A proline at the start of a helix, followed by a leucine and a nearby tryptophan, marks the site on this target, a bacterial polymerase beta nucleotidyltransferase domain-containing protein. The binder is a nanobody, numbered sequentially along its chain.

Target: MVDKKIVAKVKFFIHKLEKSGLDISSAYFYGSCVSGNAKSHSDIDVAIISKGFTGDIAKDIKTILPALKEADSKIETVRFRPDDFRDENPLVWEIKNKGVRVF

Starting nanobody: EVQLVESGGGLVQAGGSLRLSCAASGSISGVRMMGWYRQAPGKQRVVVASIRPDGSTLYSNSVKGRFTISRDNAKNTVYLQMNSLKPEDTAVYYCWLMDSKQLFYWGQGTQVTVSS

Here is the predicted structure of the unmutated complex.
Amino acid sequence: MVDKKIVAKVKFFIHKLEKSGLDISSAYFYGSCVSGNAKSHSDIDVAIISKGFTGDIAKDIKTILPALKEADSKIETVRFRPDDFRDENPLVWEIKNKGVRVF
Amino acid sequence: EVQLVESGGGLVQAGGSLRLSCAASGSISGVRMMGWYRQAPGKQRVVVASIRPDGSTLYSNSVKGRFTISRDNAKNTVYLQMNSLKPEDTAVYYCWLMDSKQLFYWGQGTQVTVSS
Repeated sequence: MVDKKIVAKVKFFIHKLEKSGLDISSAYFYGSCVSGNAKSHSDIDVAIISKGFTGDIAKDIKTILPALKEADSKIETVRFRPDDFRDENPLVWEIKNKGVRVF
Repeated sequence: EVQLVESGGGLVQAGGSLRLSCAASGSISGVRMMGWYRQAPGKQRVVVASIRPDGSTLYSNSVKGRFTISRDNAKNTVYLQMNSLKPEDTAVYYCWLMDSKQLFYWGQGTQVTVSS
């Protein structure tokens, strides 16, 4: 179960992204915050699925950067187009099996 | 720049066991995950198992209880112990690694053939 303070931080981030015009299909916590191994200094791993992403890491980071700066610098994102959110990708597979949906 | 070399594949009868090894070398920017996937001829590749540096693991439902993934962090080596093998486990098994920058690397694969 993900810490309520972390959930609130990520929900704020996601709402800022939506406010900026990004069409978000879904979002998930994954990694250490869902495995119970998170520490106070650990990154908050969030997967974001949106048709608004291009699949180019640099461009897609630039798209989310303003909202990220307003939220929490410990939020680490991975971004997927819906077509790329498939089990052949080992990270997607982990997210679908262990992740916790936040959006 | 990152190289992954798999070994340990082969031909085995159903019910048998094999142990796969995968050694990573080169300029690795930290390891976030390692694991295995497999691909049977003409089919999509599927993830078999993953392991993180903290030792946490995840298995596909088709191999739970039969396969065990483990790692030696000092050598950047991951292993897959495959027990109670079935003909449907026949595939090329590939090691994969995700680094700290979320880049994926794949090996050349090792063939596992399980005869009935």

All structures and effects of replacements here come from computation, with nothing measured. At the start, nanobody residues M33, V47, W96, M98 and F104 cover the target's P90 and L91 between them, while L58 lies along its helix. Nanobody R32 and R52 form salt bridges with target D45 and E94, respectively. Each variant alters the incumbent, the best nanobody so far.

Problem: Is predicted binding impaired by W96Y?

Solution: No, it is preserved, and the incumbent stays. In CDR3, tyrosine rests against target P90 as tryptophan does, suggesting that either aromatic ring suits the proline.

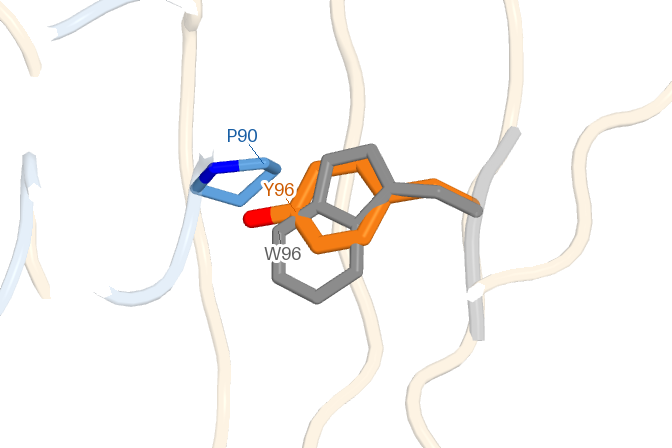
W96Y beside target P90, with the old side chain gray, the new one orange and target residues blue. In every panel, a dashed line is a polar contact in that particular model; the discussion ignores those that don't recur across predictions.

Problem: Suppose someone swapped in M33R+F104N. Would that upgrade predicted binding?

Solution: No, it is a large downgrade. In the incumbent, M33 in CDR1 touches target L91, and F104 in CDR3 touches P90 and L91. Both become polar, which may suit this greasy patch poorly, but the variant cannot be placed reliably and neither replacement is isolated.

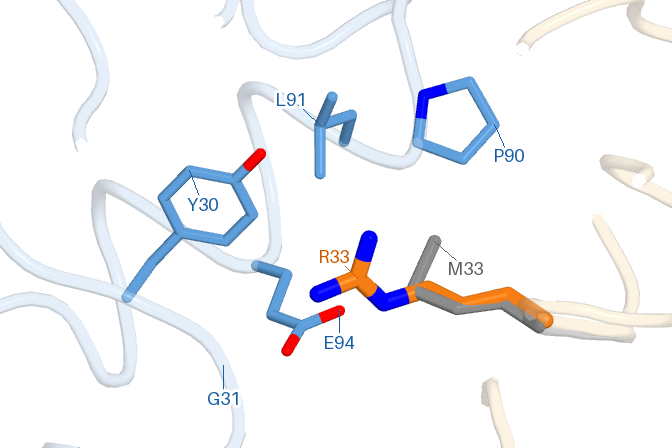
M33R laid onto the earlier pose, near target P90, L91 and E94.

Problem: Does L58F+W96Y undermine the incumbent's modelled binding?

Solution: Yes, it does, and the pose becomes uncertain. Since W96Y alone is tolerated, suspicion falls on L58F. This CDR2 leucine fits among target W93, E94, N97 and K98, where a rigid ring may be too bulky.

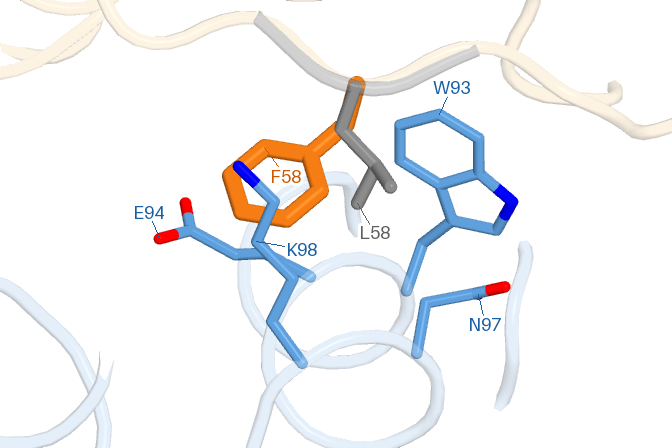
L58F laid onto the earlier pose, by target W93, E94, N97 and K98.

Problem: Is L58R expected to increase affinity?

Solution: No, a decrease is expected. With no trustworthy pose, the new contacts are unknown. Although target E94 offers an opposite charge, a long, charged arginine is probably a poor substitute for compact leucine beside W93 and K98.

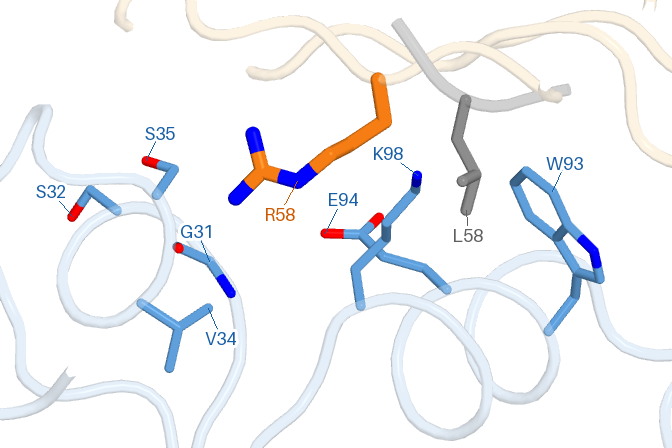
L58R near target W93, E94 and K98.

Problem: Is computed binding impaired by S56D+Q102Y?

Solution: Not at all; it is enhanced, and this variant becomes the incumbent. In CDR2, S56 only grazes target K98, whereas aspartate forms a salt bridge with it. In CDR3, tyrosine turns glutamine's faint contacts into a hydrogen bond with target Y30 and packing against V78 and L91. Either could explain the gain, which comes despite nanobody D54 losing its hydrogen bond to target N37.

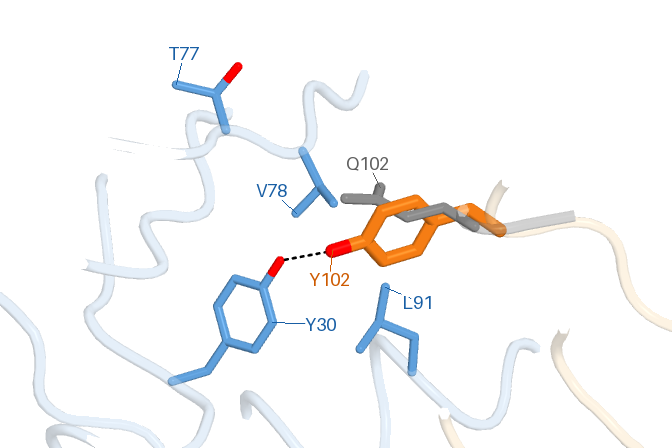
Q102Y with target Y30, T77, V78 and L91.

Problem: Would swapping in L58Q+W96S be an upgrade for predicted binding?

Solution: No, a steep downgrade, with no dependable pose. Glutamine brings a polar amide to the leucine's place by target W93, and serine removes the ring that covers P90. Lost hydrophobic contact at either spot could be responsible.

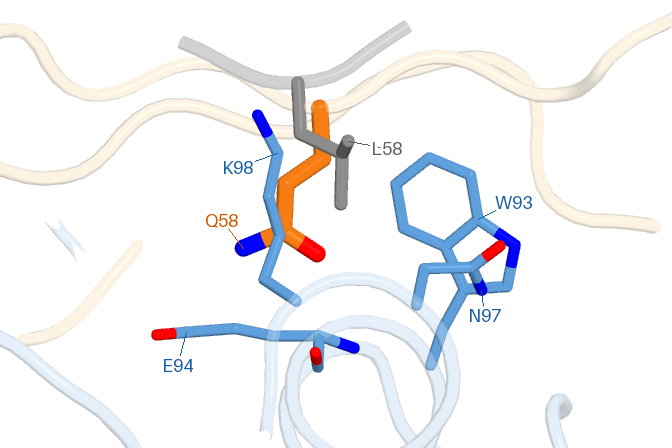
L58Q by target W93, E94, N97 and K98.

Problem: Does F104N undermine the incumbent's predicted hold on the target?

Solution: Yes, it weakens it. Asparagine still reaches target P90, but nanobody V47 loses that proline and Y102 loses its hydrogen bond to target Y30. New contacts from framework Y37 to target D87 and E88 apparently do not compensate. Position 104 seems to prefer a nonpolar side chain.

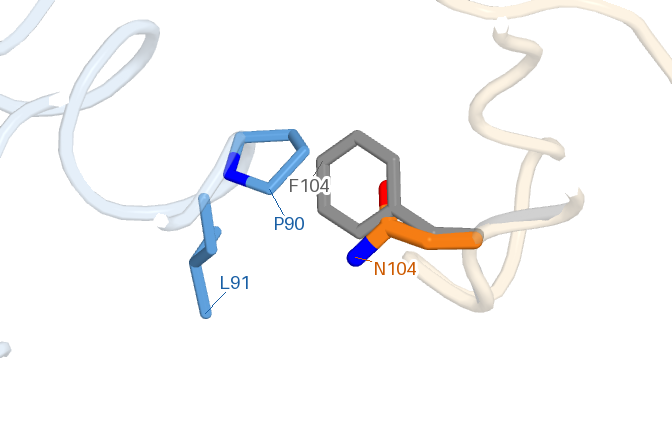
F104N near target P90 and L91, with the old binder laid onto the new pose.

Problem: Is F104L expected to increase affinity?

Solution: Yes, an increase is expected, and the replacement is carried forward. Leucine meets target P90 just as phenylalanine does, so the contacts do not explain the gain. A smaller side chain that remains hydrophobic may simply fit more comfortably.

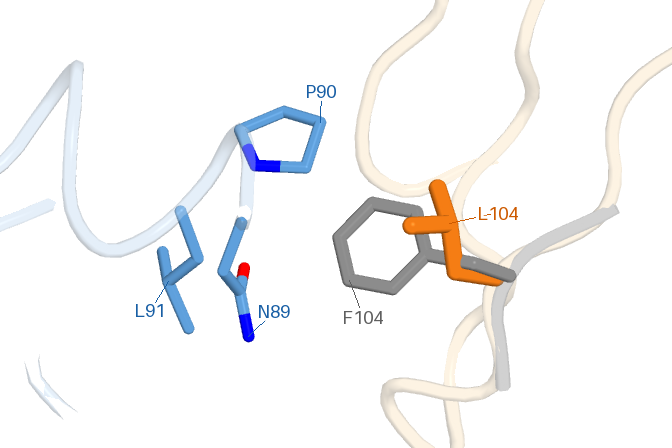
F104L beside target N89, P90 and L91.

Problem: Is modelled binding impaired by T57N+L58T+Y102G?

Solution: Yes, severely. The backbone hydrogen bond from nanobody position 57 to target K98 survives. T58 adds a hydrogen bond to K98 but no longer leans on E94, and G102 gives up tyrosine's contacts with target Y30, V78 and L91. The lost packing is a plausible cause, though the replacements cannot be separated.

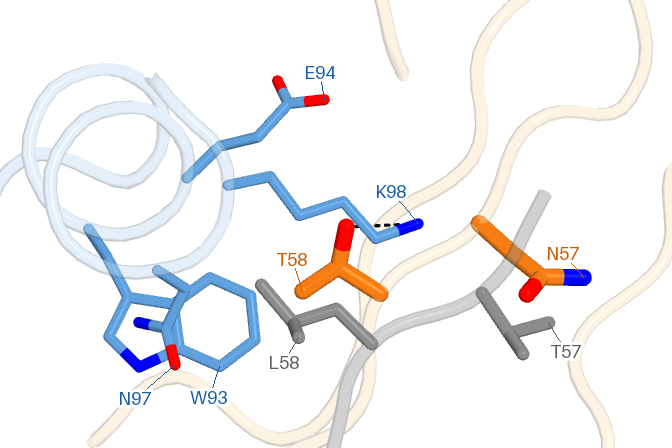
L58T and T57N with target W93, E94, N97 and K98.

Problem: Suppose someone swapped in M33R by itself. Would predicted binding get an upgrade?

Solution: No, a large downgrade, and the pose is unresolved. In the incumbent, methionine touches target P90 and E94. Arginine could in principle pair with that glutamate, but nanobody R52 already does, so in this setting a second arginine may crowd or repel it.

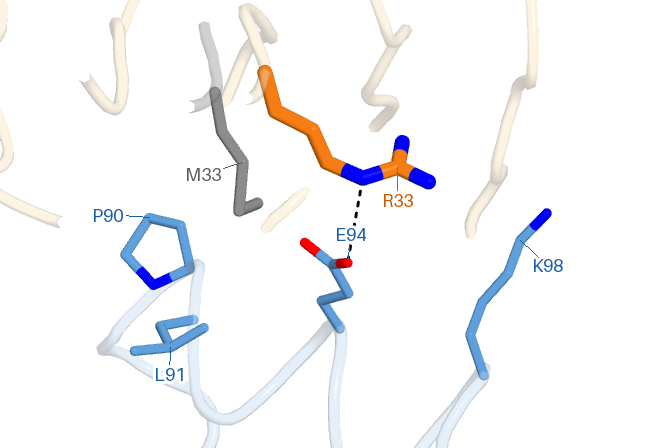
M33R near target P90, L91, E94 and K98.

Problem: Does R52N+Y102G undermine the incumbent's computed binding?

Solution: Yes, badly, leaving no reliable placement. Asparagine in CDR2 cannot reproduce arginine's salt bridge with target E94, and glycine has no side chain to offer Y30, V78 or L91. Both losses may contribute.

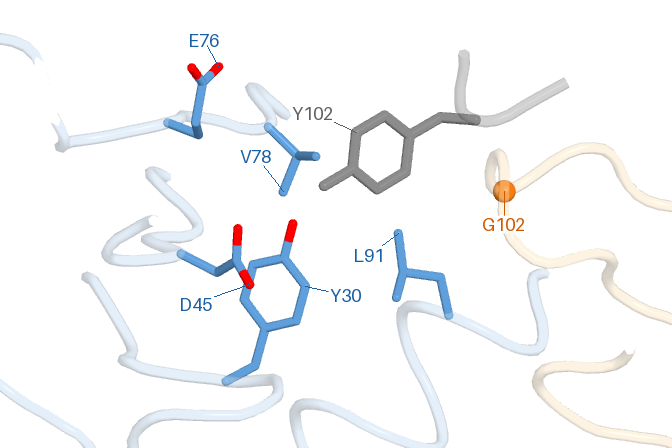
Y102G near target Y30, V78 and L91.

Problem: Is R52I+D56S+L104Q expected to increase affinity?

Solution: No, a large decrease is expected. I52 and S56 merely brush target E94 and K98, so both salt bridges disappear. Q104 keeps contact with target P90 and hydrogen bonds to N89, while nanobody V47 slips off the proline. The new polar contacts seem insufficient to repay these losses.

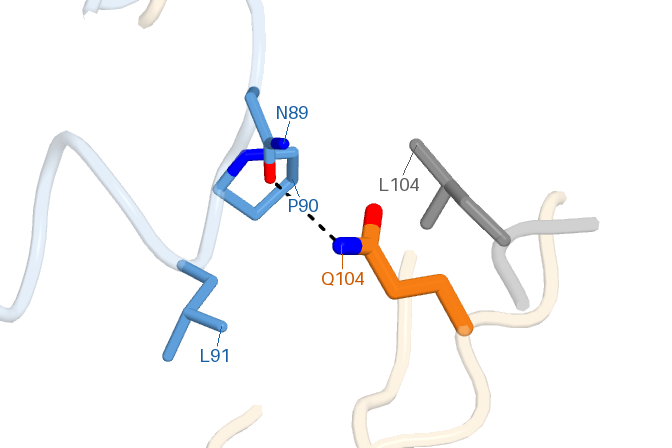
L104Q beside target N89, P90 and L91.

Problem: Is predicted binding impaired by R52K+Y102K?

Solution: No, it is about the same, so the incumbent stays. K52 keeps the salt bridge with target E94, which nanobody R32 now joins. K102 loses the hydrogen bond to target Y30 and the contact with L91, yet still lies against Y30 and V78. Lysine's hydrocarbon stem may partly stand in for the ring.

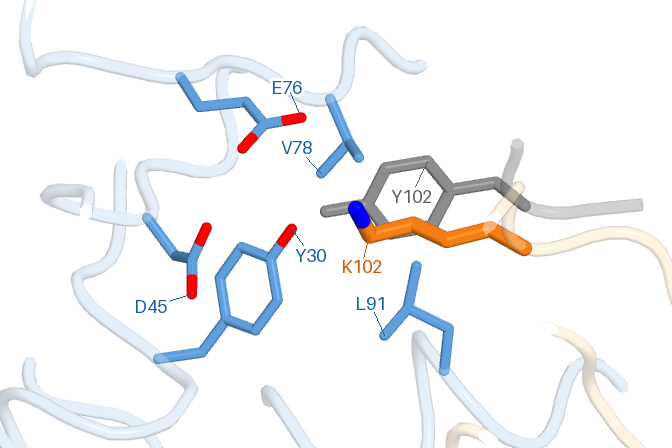
Y102K near target Y30, D45, V78 and L91.

Problem: Would swapping in M33A+S100T upgrade modelled binding?

Solution: No, it is a major downgrade. Alanine loses methionine's contact with target P90 and scarcely reaches E94. Position 100 in CDR3 makes no lasting contact as serine or threonine, which points toward the shortened side chain at 33, although an effect on loop shape remains possible.

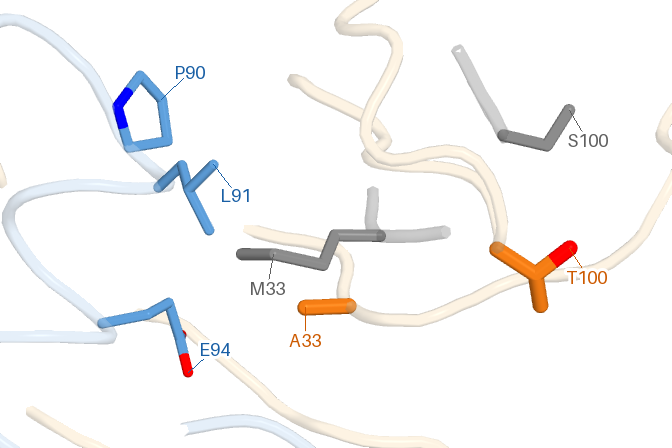
M33A and S100T, with target P90, L91 and E94.

Problem: Does R52S+D56L undermine the incumbent's predicted binding?

Solution: Yes, greatly. Serine falls short of target E94, and leucine only skims K98, removing both salt bridges. Nanobody M33 and V47 also leave P90. Framework Y37 and Q44 find new contacts around target D87 and E88, suggesting a shifted, less favorable fit.

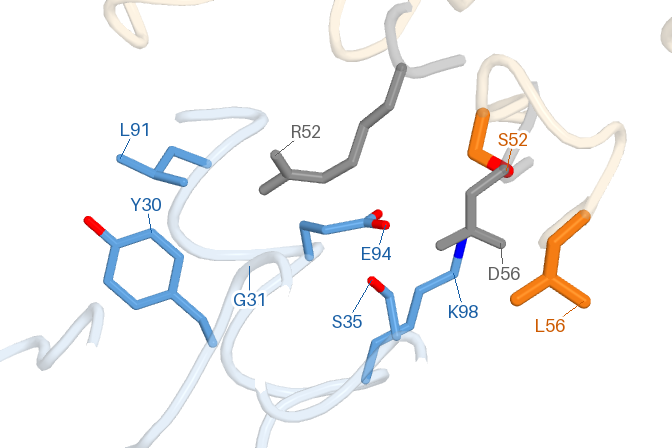
R52S and D56L near target S35, E94 and K98.

Problem: Is S50T expected to increase affinity?

Solution: No, little change is expected, and it is not kept. With its extra methyl group, this CDR2 residue now presses against target W93. Meanwhile, nanobody M33 loses target P90 and L58 loses N97, perhaps cancelling the benefit.

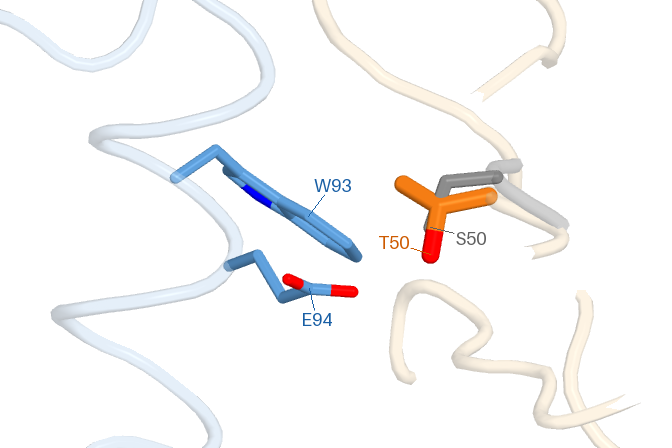
S50T beside target W93 and E94.

Problem: Is computed binding impaired by T57E+S100G?

Solution: No, it is enhanced, giving a new incumbent. The contacts do not explain why. E57 retains the backbone hydrogen bond to target K98, and G100, like serine, has no regular partner. Nanobody M33 even loses target P90, and D56 approaches the like-charged E94. Glycine may let CDR3 bend more favorably, but that is conjecture.

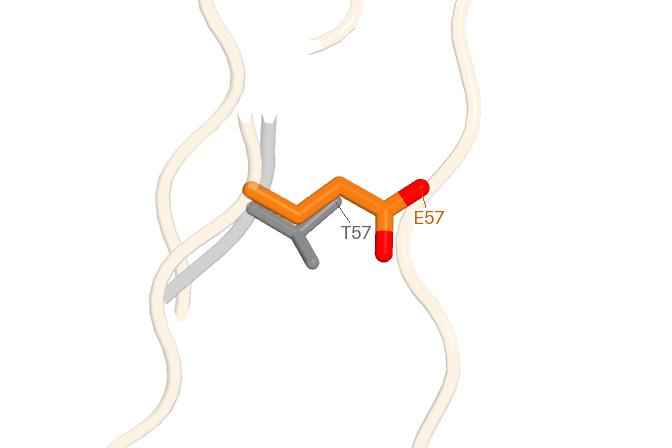
T57E, with no target residue close enough to be drawn.

Problem: Suppose someone swapped in R52L. Would that be an upgrade for predicted binding?

Solution: No, a downgrade. Leucine trades the salt bridge with target E94 for packing against E94 and K98, and nanobody L58 loses touch with E94. Nanobody R32 now pairs with the glutamate, but apparently makes an incomplete substitute for R52.

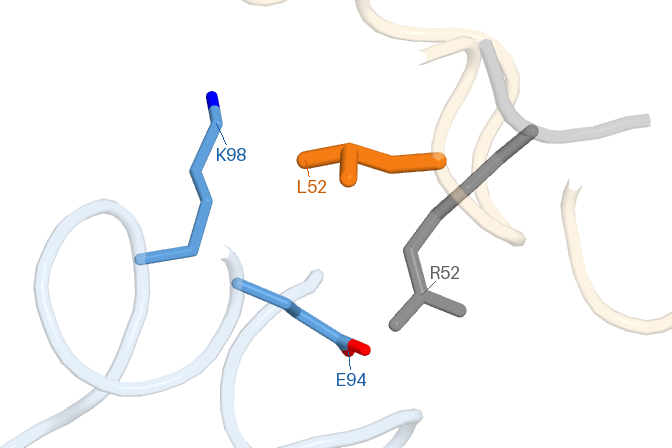
R52L near target E94 and K98, with the old binder laid onto the new pose.

Problem: Does M33R+R52L+L58I undermine the incumbent's modelled binding?

Solution: No, it builds on it and becomes the incumbent. R33 keeps methionine's contacts with target L91 and E94 and takes over the salt bridge, while L52 rests against E94. I58 preserves leucine's contacts along the helix. Nanobody D54 gains a hydrogen bond to target S35, though Y102 lets go of Y30 and V78.

M33R and R52L each lower predicted binding alone. Together they plausibly move the positive charge without doubling or removing it. L58I is never tried alone, so its share is unknown.

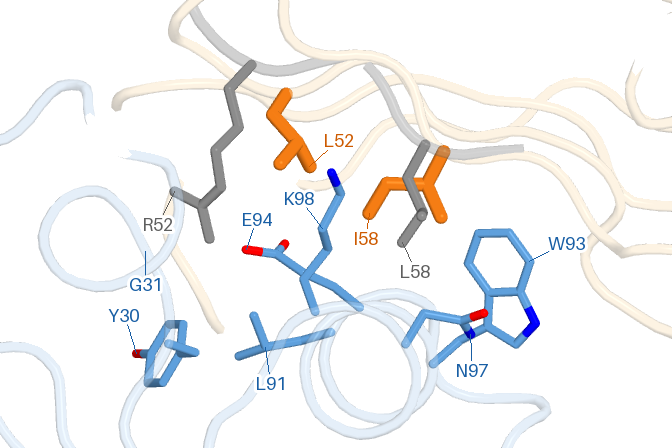
L58I and R52L with target W93, E94, N97 and K98.

This variant is the best overall, with a confidently modelled interface and far better predicted binding than the start. It carries M33R+R52L+S56D+T57E+L58I+S100G+Q102Y+F104L.

Final nanobody: EVQLVESGGGLVQAGGSLRLSCAASGSISGVRRMGWYRQAPGKQRVVVASILPDGDEIYSNSVKGRFTISRDNAKNTVYLQMNSLKPEDTAVYYCWLMDGKYLLYWGQGTQVTVSS

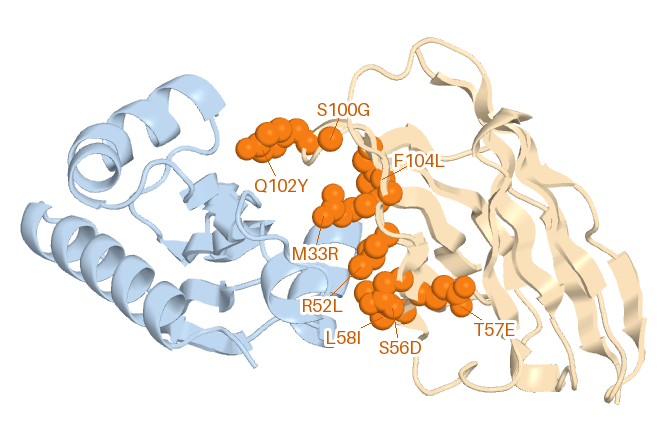
The final complex, with the target pale blue, the binder pale orange and side chains differing from the start as orange spheres.

The predictions favor hydrophobic cover for the target's P90 and L91, supplied by the nanobody's aromatic residue at 96, methionine at 98 and leucine at 104. Beside target W93, they favor leucine or isoleucine at nanobody position 58. Target E94 is best served by a positive partner at either 52 or, with leucine at 52 and isoleucine at 58, at 33. Target K98 pairs with aspartate at 56.

The patch around target Y30 and V78 appears to want a substantial CDR3 side chain. In the final model, nanobody K101 fills that role and pairs with target D45, while Y102 moves to target I57 and R79.

The predictions disfavor arginines at both 33 and 52, or removing the charge at 52 without a well-placed substitute. Variants with polar or aromatic residues at 58, polar residues at 104, alanine at 33, serine at 96 or glycine at 102 also fare worse, though many of these are seen only in combination.